# A helical minibinder against a plant cyclin-like domain

The surface covered by the binder is mostly helical, a patch of leucine, isoleucine and valine side chains bordered by polar and charged groups. It belongs to a cyclin-like domain-containing protein from the flowering plants (Mesangiospermae), and the sequence shown may be just one domain of that protein.

Target sequence: MKILGEALKLCQPINSNSISVHRPRFCTLLQLNKSAQELAAHIGEVVINKCFCTRRNPISISAADIYLACQLEDKRKTQAEICKVTGLTEVTLCKVYKELQQCPP

The binder has 82 residues and meets this surface mainly with helix 1, with helix 5 alongside.

Starting binder: SNMAANFIRFMMRIQPRARPAYKALRAIVKNGPSKKNIRRLRRGLKRITKSKRDRRRALNAVKRARSERDLLRAAEIIAQIA

Predicted structure:
Amino acid sequence: MKILGEALKLCQPINSNSISVHRPRFCTLLQLNKSAQELAAHIGEVVINKCFCTRRNPISISAADIYLACQLEDKRKTQAEICKVTGLTEVTLCKVYKELQQCPP
Amino acid sequence: SNMAANFIRFMMRIQPRARPAYKALRAIVKNGPSKKNIRRLRRGLKRITKSKRDRRRALNAVKRARSERDLLRAAEIIAQIA
């Protein structure tokens, strides 16, 4: 069991650690509560484990996770606010946000 | 907080075959288990797996749940099955 868990980490895309590093900083800058931060983290775990959006850079994935969590919790964060904090364009954020919600083929 | 309910809403978007199971689980998160909602959950699980063992595993996780964290774990079990 312990060895299997380590093997799964080694098989994960190289961006998985980078995704988790950026999210807390962005959440702090957006002044999000703990519930929204935890929800974004769970969304990110599903994205990594199901290999959604693994071709996107970790900043884009982190930003989209946060935007989705905010939408689900009705936190009234706009795409523009998230883009300002993360440095993404609104076009990029919108595309990655939509990709997170697509069923893999 | 409504974290489990919101996670379930996300899962319904990315696993549409499991949507009936997730709708039943969402009702259980909000209102508690009932015979009606357990039946709905079982029907939804049949749509995503033929394994009686996997369905029993998910149903038992829900029936034994005493916290939001337990129901979140049940949602994760459904995600693995789907």
């Amino acid at each position: 069991m312990k060895i299997l868990g380590e093997a799964l980490k080694l098989c994960q895309p190289i961006n998985s650690n980078s995704i988790s590093v950026h999210r807390p900083r962005f959440c702090t800058l957006l002044q999000l509560n703990k519930s929204a931060q935890e929800l974004a983290a769970h969304i990110g775990e599903v994205v990594i484990n199901k290999c959604f959006c693994t071709r996107r850079n970790p900043i884009s994935i982190s930003a989209a996770d946060i935007y989705l969590a905010c939408q689900l919790e009705d936190k009234r964060k706009t795409q523009a606010e998230i883009c300002k904090v993360t440095g993404l364009t609104e076009v990029t954020l919108c595309k990655v946000y939509k990709e997170l919600q697509q069923c893999p083929p | 907080s409504n974290m489990a309910a919101n996670f379930i809403r996300f899962m319904m978007r990315i696993q549409p075959r499991a949507r009936p199971a997730y709708k039943a689980l969402r009702a259980i998160v909000k209102n508690g288990p009932s015979k009606k909602n357990i039946r709905r959950l079982r029907r939804g699980l049949k749509r995503i797996t033929k394994s009686k063992r996997d369905r029993r595993r998910a149903l038992n996780a829900v029936k034994r749940a005493r916290s939001e964290r337990d129901l979140l774990r049940a949602a994760e079990i459904i995600a693995q099955i789907a």

None of these binders has been made or assayed, so every structure and outcome is a prediction. Each variant is built from, and compared with, the best design so far, called the incumbent.

## Helix 1 and its neighbor, helix 5

What happens with tyrosine in place of the binder's Arg13, in helix 1? The variant is inferior by the score. Arginine lies against the target's Gln101 and hydrogen-bonds to it, whereas with tyrosine the binder cannot be placed reliably. A broad, rigid ring may fit poorly where a flexible chain does well.

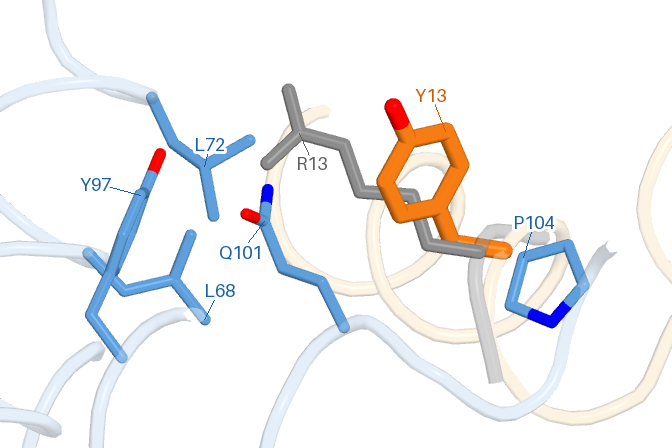
Tyrosine (orange) in place of the binder's Arg13 (gray), with target residues in blue, including Leu68, Tyr97 and Gln101. Dashes in these pictures mark polar contacts in a single prediction; the text counts only contacts that most of the models share.

How does methionine fare in place of the binder's Glu76, in helix 5? Predicted affinity is essentially unchanged, and the incumbent stays. Glutamate only grazes the target's His42, while methionine rests on its Glu45 and Val46. The binder's Asn6 also gains a hydrogen bond to the target's Glu73, but these additions bring no clear benefit.

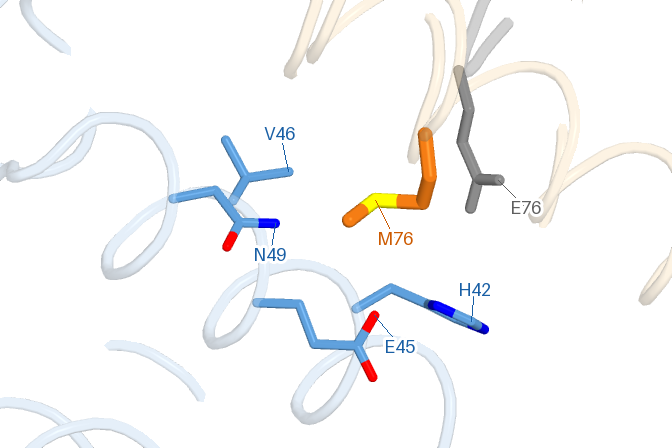
Methionine in place of the binder's Glu76, near the target's His42, Glu45 and Val46.

What about isoleucine in place of the binder's Arg13? The variant is about level by the score and is not kept. Isoleucine still touches the target's Gln101, though its hydrocarbon side chain cannot hydrogen-bond to it. The bond from the binder's Asn6 to the target's Glu73 appears again and may offset the loss.

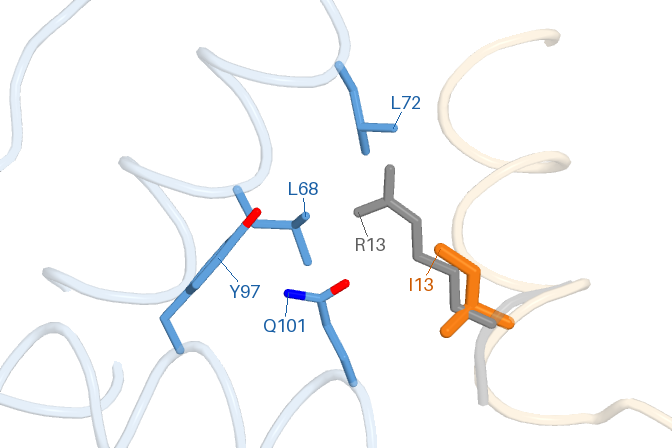
Isoleucine in place of the binder's Arg13, near the target's Leu68, Tyr97 and Gln101.

Suppose helix 1 takes phenylalanine in place of Met3 and serine in place of Asn6? Predicted affinity decreases sharply. In the incumbent, methionine lies on the target's Glu38 and Leu39, and asparagine on its Leu72. The variant has no dependable binding position. One side chain becomes bulkier and the other shorter, and this comparison cannot separate their effects.

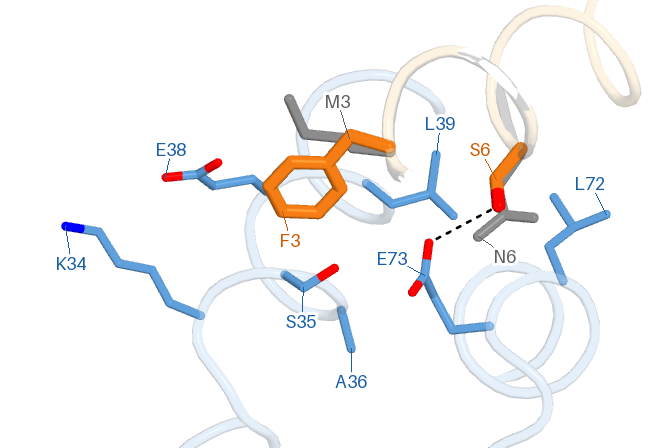
Phenylalanine and serine in place of the binder's Met3 and Asn6, near the target's Glu38, Leu39, Leu72 and Glu73.

What follows from isoleucine in place of the binder's Phe7, also in helix 1? The replacement is computed to be strongly unfavorable. The phenyl ring spans the target's Leu39, His42 and Val46, and without it the model finds no convincing complex. Isoleucine is hydrophobic too, so the reach and flat shape of the ring probably matter.

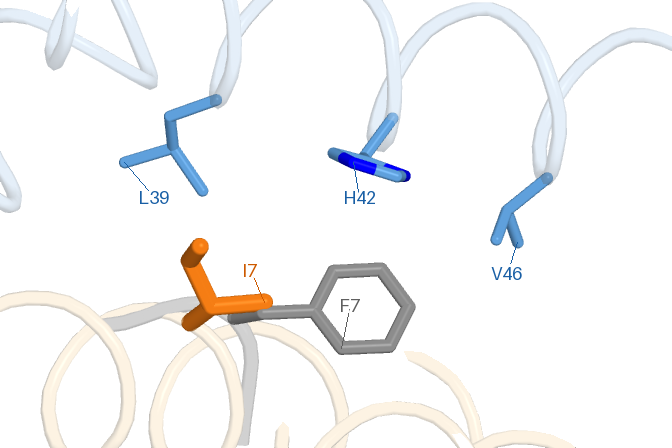
Isoleucine in place of the binder's Phe7, overlaid on the earlier pose beside the target's Leu39, His42 and Val46.

## Around the target's His42 and Leu72

How does the binder do with lysine in place of its Glu76? Predicted affinity increases, and this variant becomes the incumbent. Where glutamate hardly reaches the target's His42, lysine lies against it, hydrogen-bonds to it and forms a salt bridge with the target's Glu45. The binder's Met3 also gains contact with His42, and its Asn6 bonds to the target's Glu73. Since uncharged methionine makes no difference at position 76, the benefit probably comes from adding a positive, hydrogen-bonding group more than from removing a negative one.

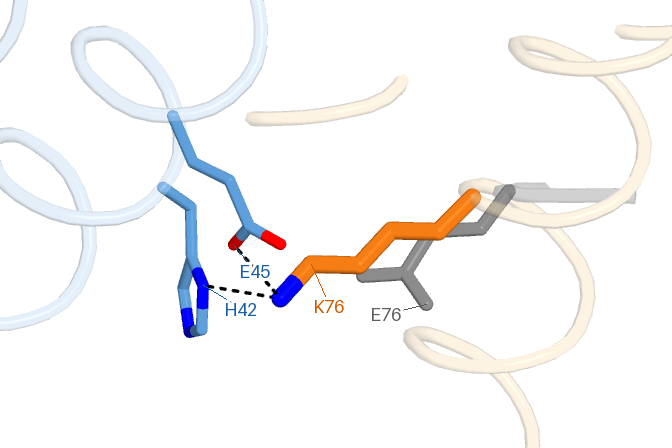
Lysine in place of the binder's Glu76, with the target's His42 and Glu45.

What is the effect of histidine in place of the binder's Phe7? By the model, the variant is far less likely to bind. Phenylalanine's contacts with the target's Leu39, His42 and Val46 give way to an uncertain arrangement. Histidine retains a flat ring, but a smaller and more polar one, which plausibly suits the leucine and valine poorly.

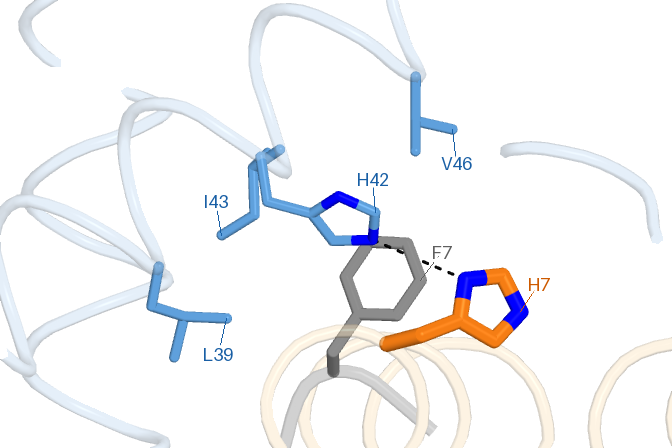
Histidine in place of the binder's Phe7, near the target's Leu39, His42, Ile43 and Val46.

With Lys76 present in the binder, what does isoleucine in place of its Arg13 do? The variant is greatly inferior by the score. Arginine hydrogen-bonds to the target's Gln101 in the incumbent, and the isoleucine variant has no trustworthy pose. The same replacement is neutral in the starting design, and the contacts do not explain the difference. Tolerance in one background need not carry over to another.

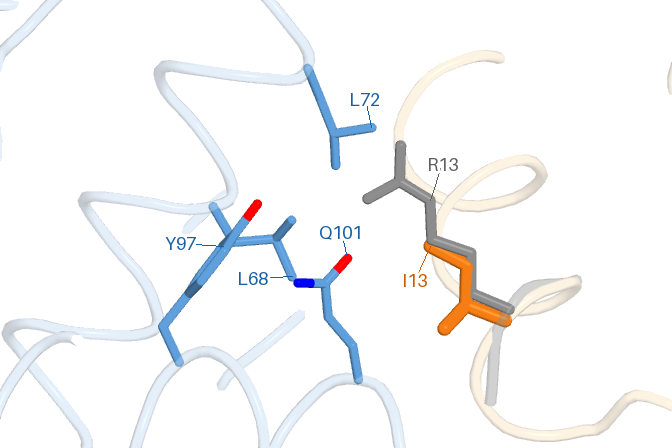
Isoleucine in place of the binder's Arg13, overlaid on the earlier pose near the target's Leu68, Tyr97 and Gln101.

How does alanine perform in place of the binder's Arg9, in helix 1? Predicted affinity decreases. Arginine lies along the target's Leu72 and donates a hydrogen bond to its backbone, while alanine makes no lasting contact with the target. A methyl group is apparently too short to replace either interaction.

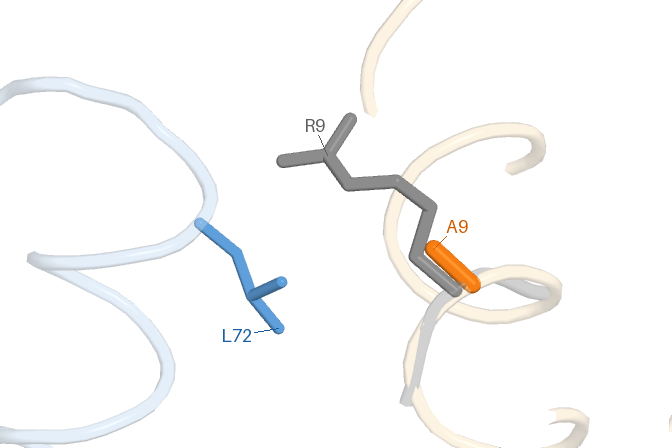
Alanine in place of the binder's Arg9, beside the target's Leu72.

What does phenylalanine in place of the binder's Met3 do by itself? It is computed to be highly unfavorable. Methionine fits against the target's Glu38, Leu39 and His42, perhaps because its slender chain can bend among them. With the rigid ring, the binder's placement becomes doubtful. This replacement could therefore account for the earlier result with Ser6, although that does not show serine to be harmless.

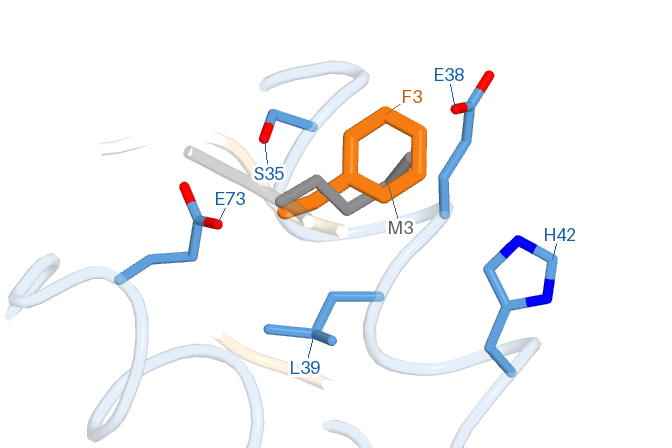
Phenylalanine in place of the binder's Met3, near the target's Ser35, Glu38, Leu39 and His42.

What if the binder has tyrosine in place of Phe7 and, in helix 5, alanine in place of Arg69? The variant is much less likely to bind, by the model, and yields no reliable complex. Arg69 has no persistent target contact, so suspicion falls on the hydroxyl added to a ring that sits against the target's Leu39, His42 and Val46. It may crowd that site or lack a polar partner, but neither replacement is examined alone.

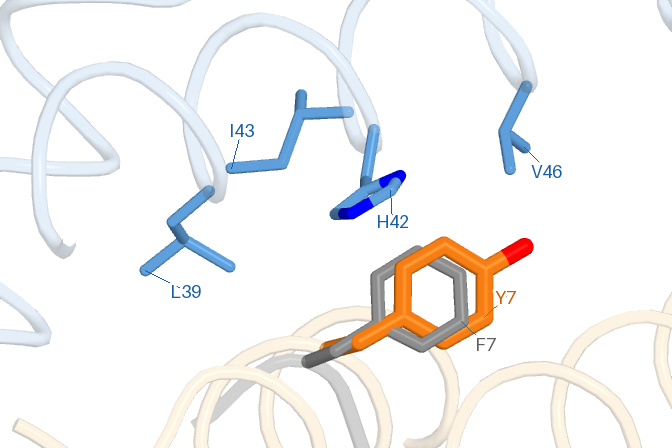
Tyrosine in place of the binder's Phe7, overlaid on the earlier pose near the target's Leu39, His42, Ile43 and Val46.

And glutamine in place of the binder's Asn6? Predicted affinity decreases steeply. Asparagine touches the target's Leu72 and hydrogen-bonds to both that residue's backbone and the target's Glu73. Glutamine carries the same amide one carbon farther out, yet the variant cannot be positioned with confidence. The site appears sensitive to side-chain length.

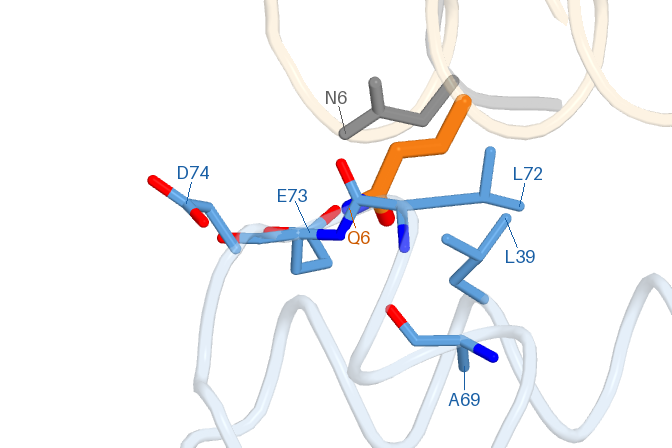
Glutamine in place of the binder's Asn6, overlaid on the earlier pose near the target's Leu39, Leu72 and Glu73.

## The outer helices and the face of helix 1

What comes of lysine in place of the binder's Arg43, in helix 3, with asparagine in place of its Gln80, in helix 5? The variant is superior by the score, and both replacements pass into the new incumbent. Position 43 has no stable target contact with either residue. Gln80 has none either, while asparagine just brushes the target's Lys50, and the binder's Phe10 loses a contact with the target's Val46. These small shifts do not explain the gain, and neither replacement can be credited alone.

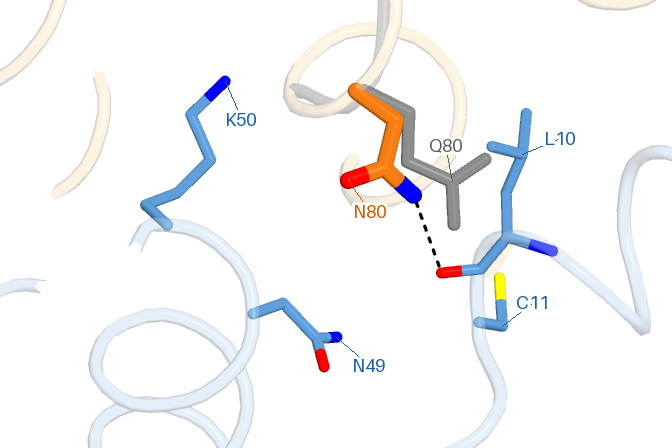
Asparagine in place of the binder's Gln80, with the old binder overlaid on the new pose near the target's Asn49 and Lys50.

How does tyrosine do in place of the binder's Arg17, in helix 2? By the model, the variant is about as likely to bind as the incumbent, which stays. Neither side chain holds a contact with the target, which may be why the exchange matters so little. The binder's Phe10 regains its contact with the target's Val46, to no evident effect.

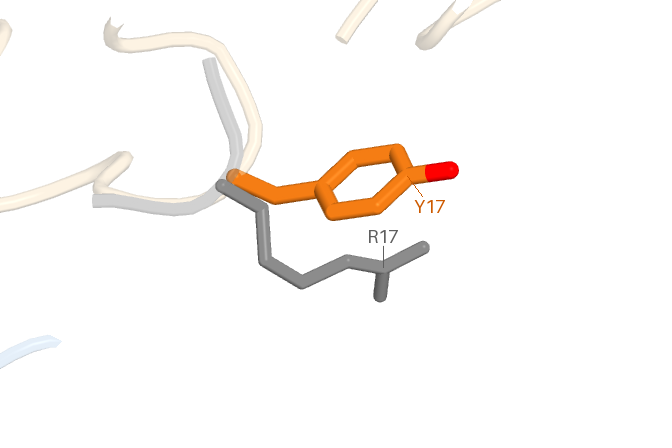
Tyrosine in place of the binder's Arg17, with no target residue close enough to be drawn.

What results from glutamine in place of both the binder's Met3 and its Arg53, in helix 4? The pair is computed to be very unfavorable. Methionine rests on the target's Glu38 and Leu39, Arg53 keeps no contact with the target, and the variant has no well-defined pose. A polar amide against leucine is the likelier cause, though an effect from position 53 cannot be excluded.

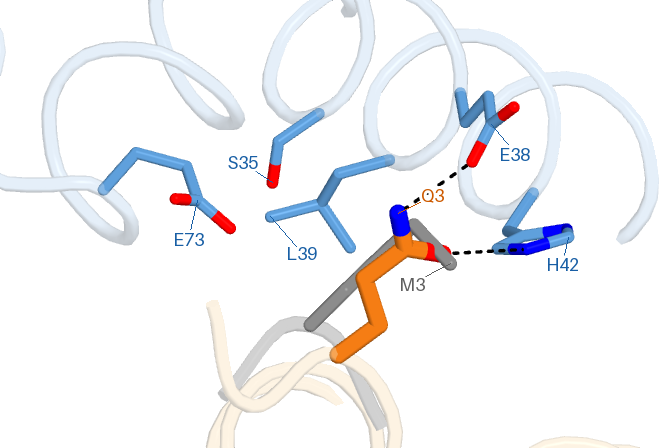
Glutamine in place of the binder's Met3, near the target's Ser35, Glu38, Leu39 and His42.

Consider proline in place of the binder's Phe7 and leucine in place of its Ile77, in helix 5: how do they fare? The variant is far inferior by the score, and its placement is uncertain. Proline removes the ring that covers the target's Leu39, His42 and Val46, and it lacks the backbone NH that a helix uses for hydrogen bonding. It is a more plausible cause than the mild change at Ile77, which has no regular target contact, but the two are not separated.

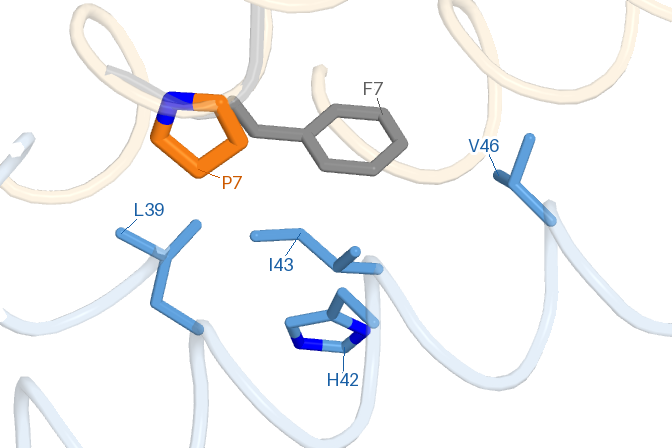
Proline in place of the binder's Phe7, overlaid on the earlier pose near the target's Leu39, His42, Ile43 and Val46.

What happens with alanine in place of the binder's Phe10, in the middle of helix 1? The replacement is computed to be favorable and joins the incumbent. Alanine touches the target's Ile43 and Leu68, just as the ring does. Around it, the binder's Asn6, Met11 and Arg13 gain contacts with the target's Leu39, Ile43 and Leu68, respectively. Some contacts go: the binder's Phe7 leaves Leu39, its Asn6 loses the hydrogen bond to the target's Leu72 backbone, and its Ala79 loses a backbone hydrogen bond to the target's Lys50. The pattern suggests that a small, helix-favoring residue lets helix 1 settle more snugly.

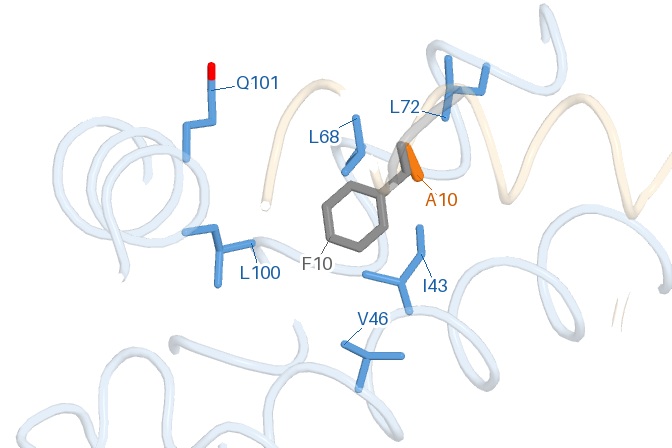
Alanine in place of the binder's Phe10, near the target's Ile43, Val46, Leu68 and Leu72.

With Ala10 in the binder, what does tyrosine in place of its Arg17 do? Predicted affinity holds roughly steady, and the incumbent is retained. Arginine makes no lasting target contact, whereas tyrosine now lies against the target's Pro104 and Pro105. Aromatic rings often pair well with proline, but this contact at the very end of the chain seems to add little.

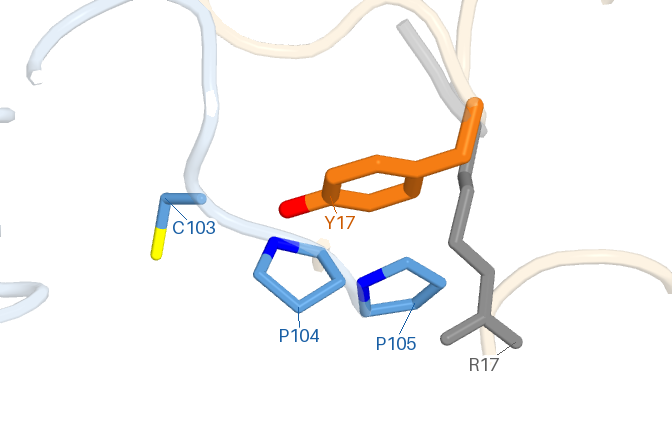
Tyrosine in place of the binder's Arg17, beside the target's Cys103, Pro104 and Pro105.

## The whole interface

The best design overall carries Ala10, Lys43, Lys76 and Asn80. It is far superior to the starting binder by the score, and its interface is predicted with confidence.

Final binder: SNMAANFIRAMMRIQPRARPAYKALRAIVKNGPSKKNIRRLRKGLKRITKSKRDRRRALNAVKRARSERDLLRAAKIIANIA

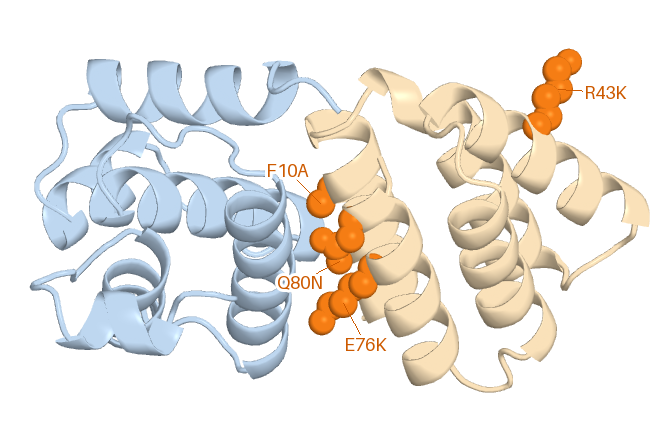
The final complex, with the target in pale blue, the binder in pale orange and the side chains that differ from the start as orange spheres.

The predictions favor a closely fitted helix 1. The binder needs phenylalanine at position 7, against the target's His42 and Val46, and flexible, nonpolar methionine at position 3, against the target's Glu38, Leu39 and His42. At position 10, facing the target's Ile43 and Leu68, alanine is preferred to a large ring. The binder's Met11 and Ile14 extend this hydrophobic surface, although neither is varied.

At the borders, the model favors polar side chains of suitable length. The binder's short Asn6 bonds to the target's Glu73, and its long Arg9 lies on the target's Leu72. Its Arg13, which ends up on the target's Leu68 and bonded to Gln71, is safest left as arginine. Helix 5 does best with lysine at position 76, paired with the target's Glu45 and His42. The binder's Asn80 bonds to the target's Asn49 and Lys50 in the final model, though its separate contribution is unknown.

The predictions argue against branched or polar substitutes at binder position 7, phenylalanine at 3, a longer amide at 6, shortening to alanine at 9, and tyrosine or isoleucine at 13. Extra contact from methionine at 76 or tyrosine at 17 brings no computed gain, so fit and charge pairing appear to matter more to this target than added bulk.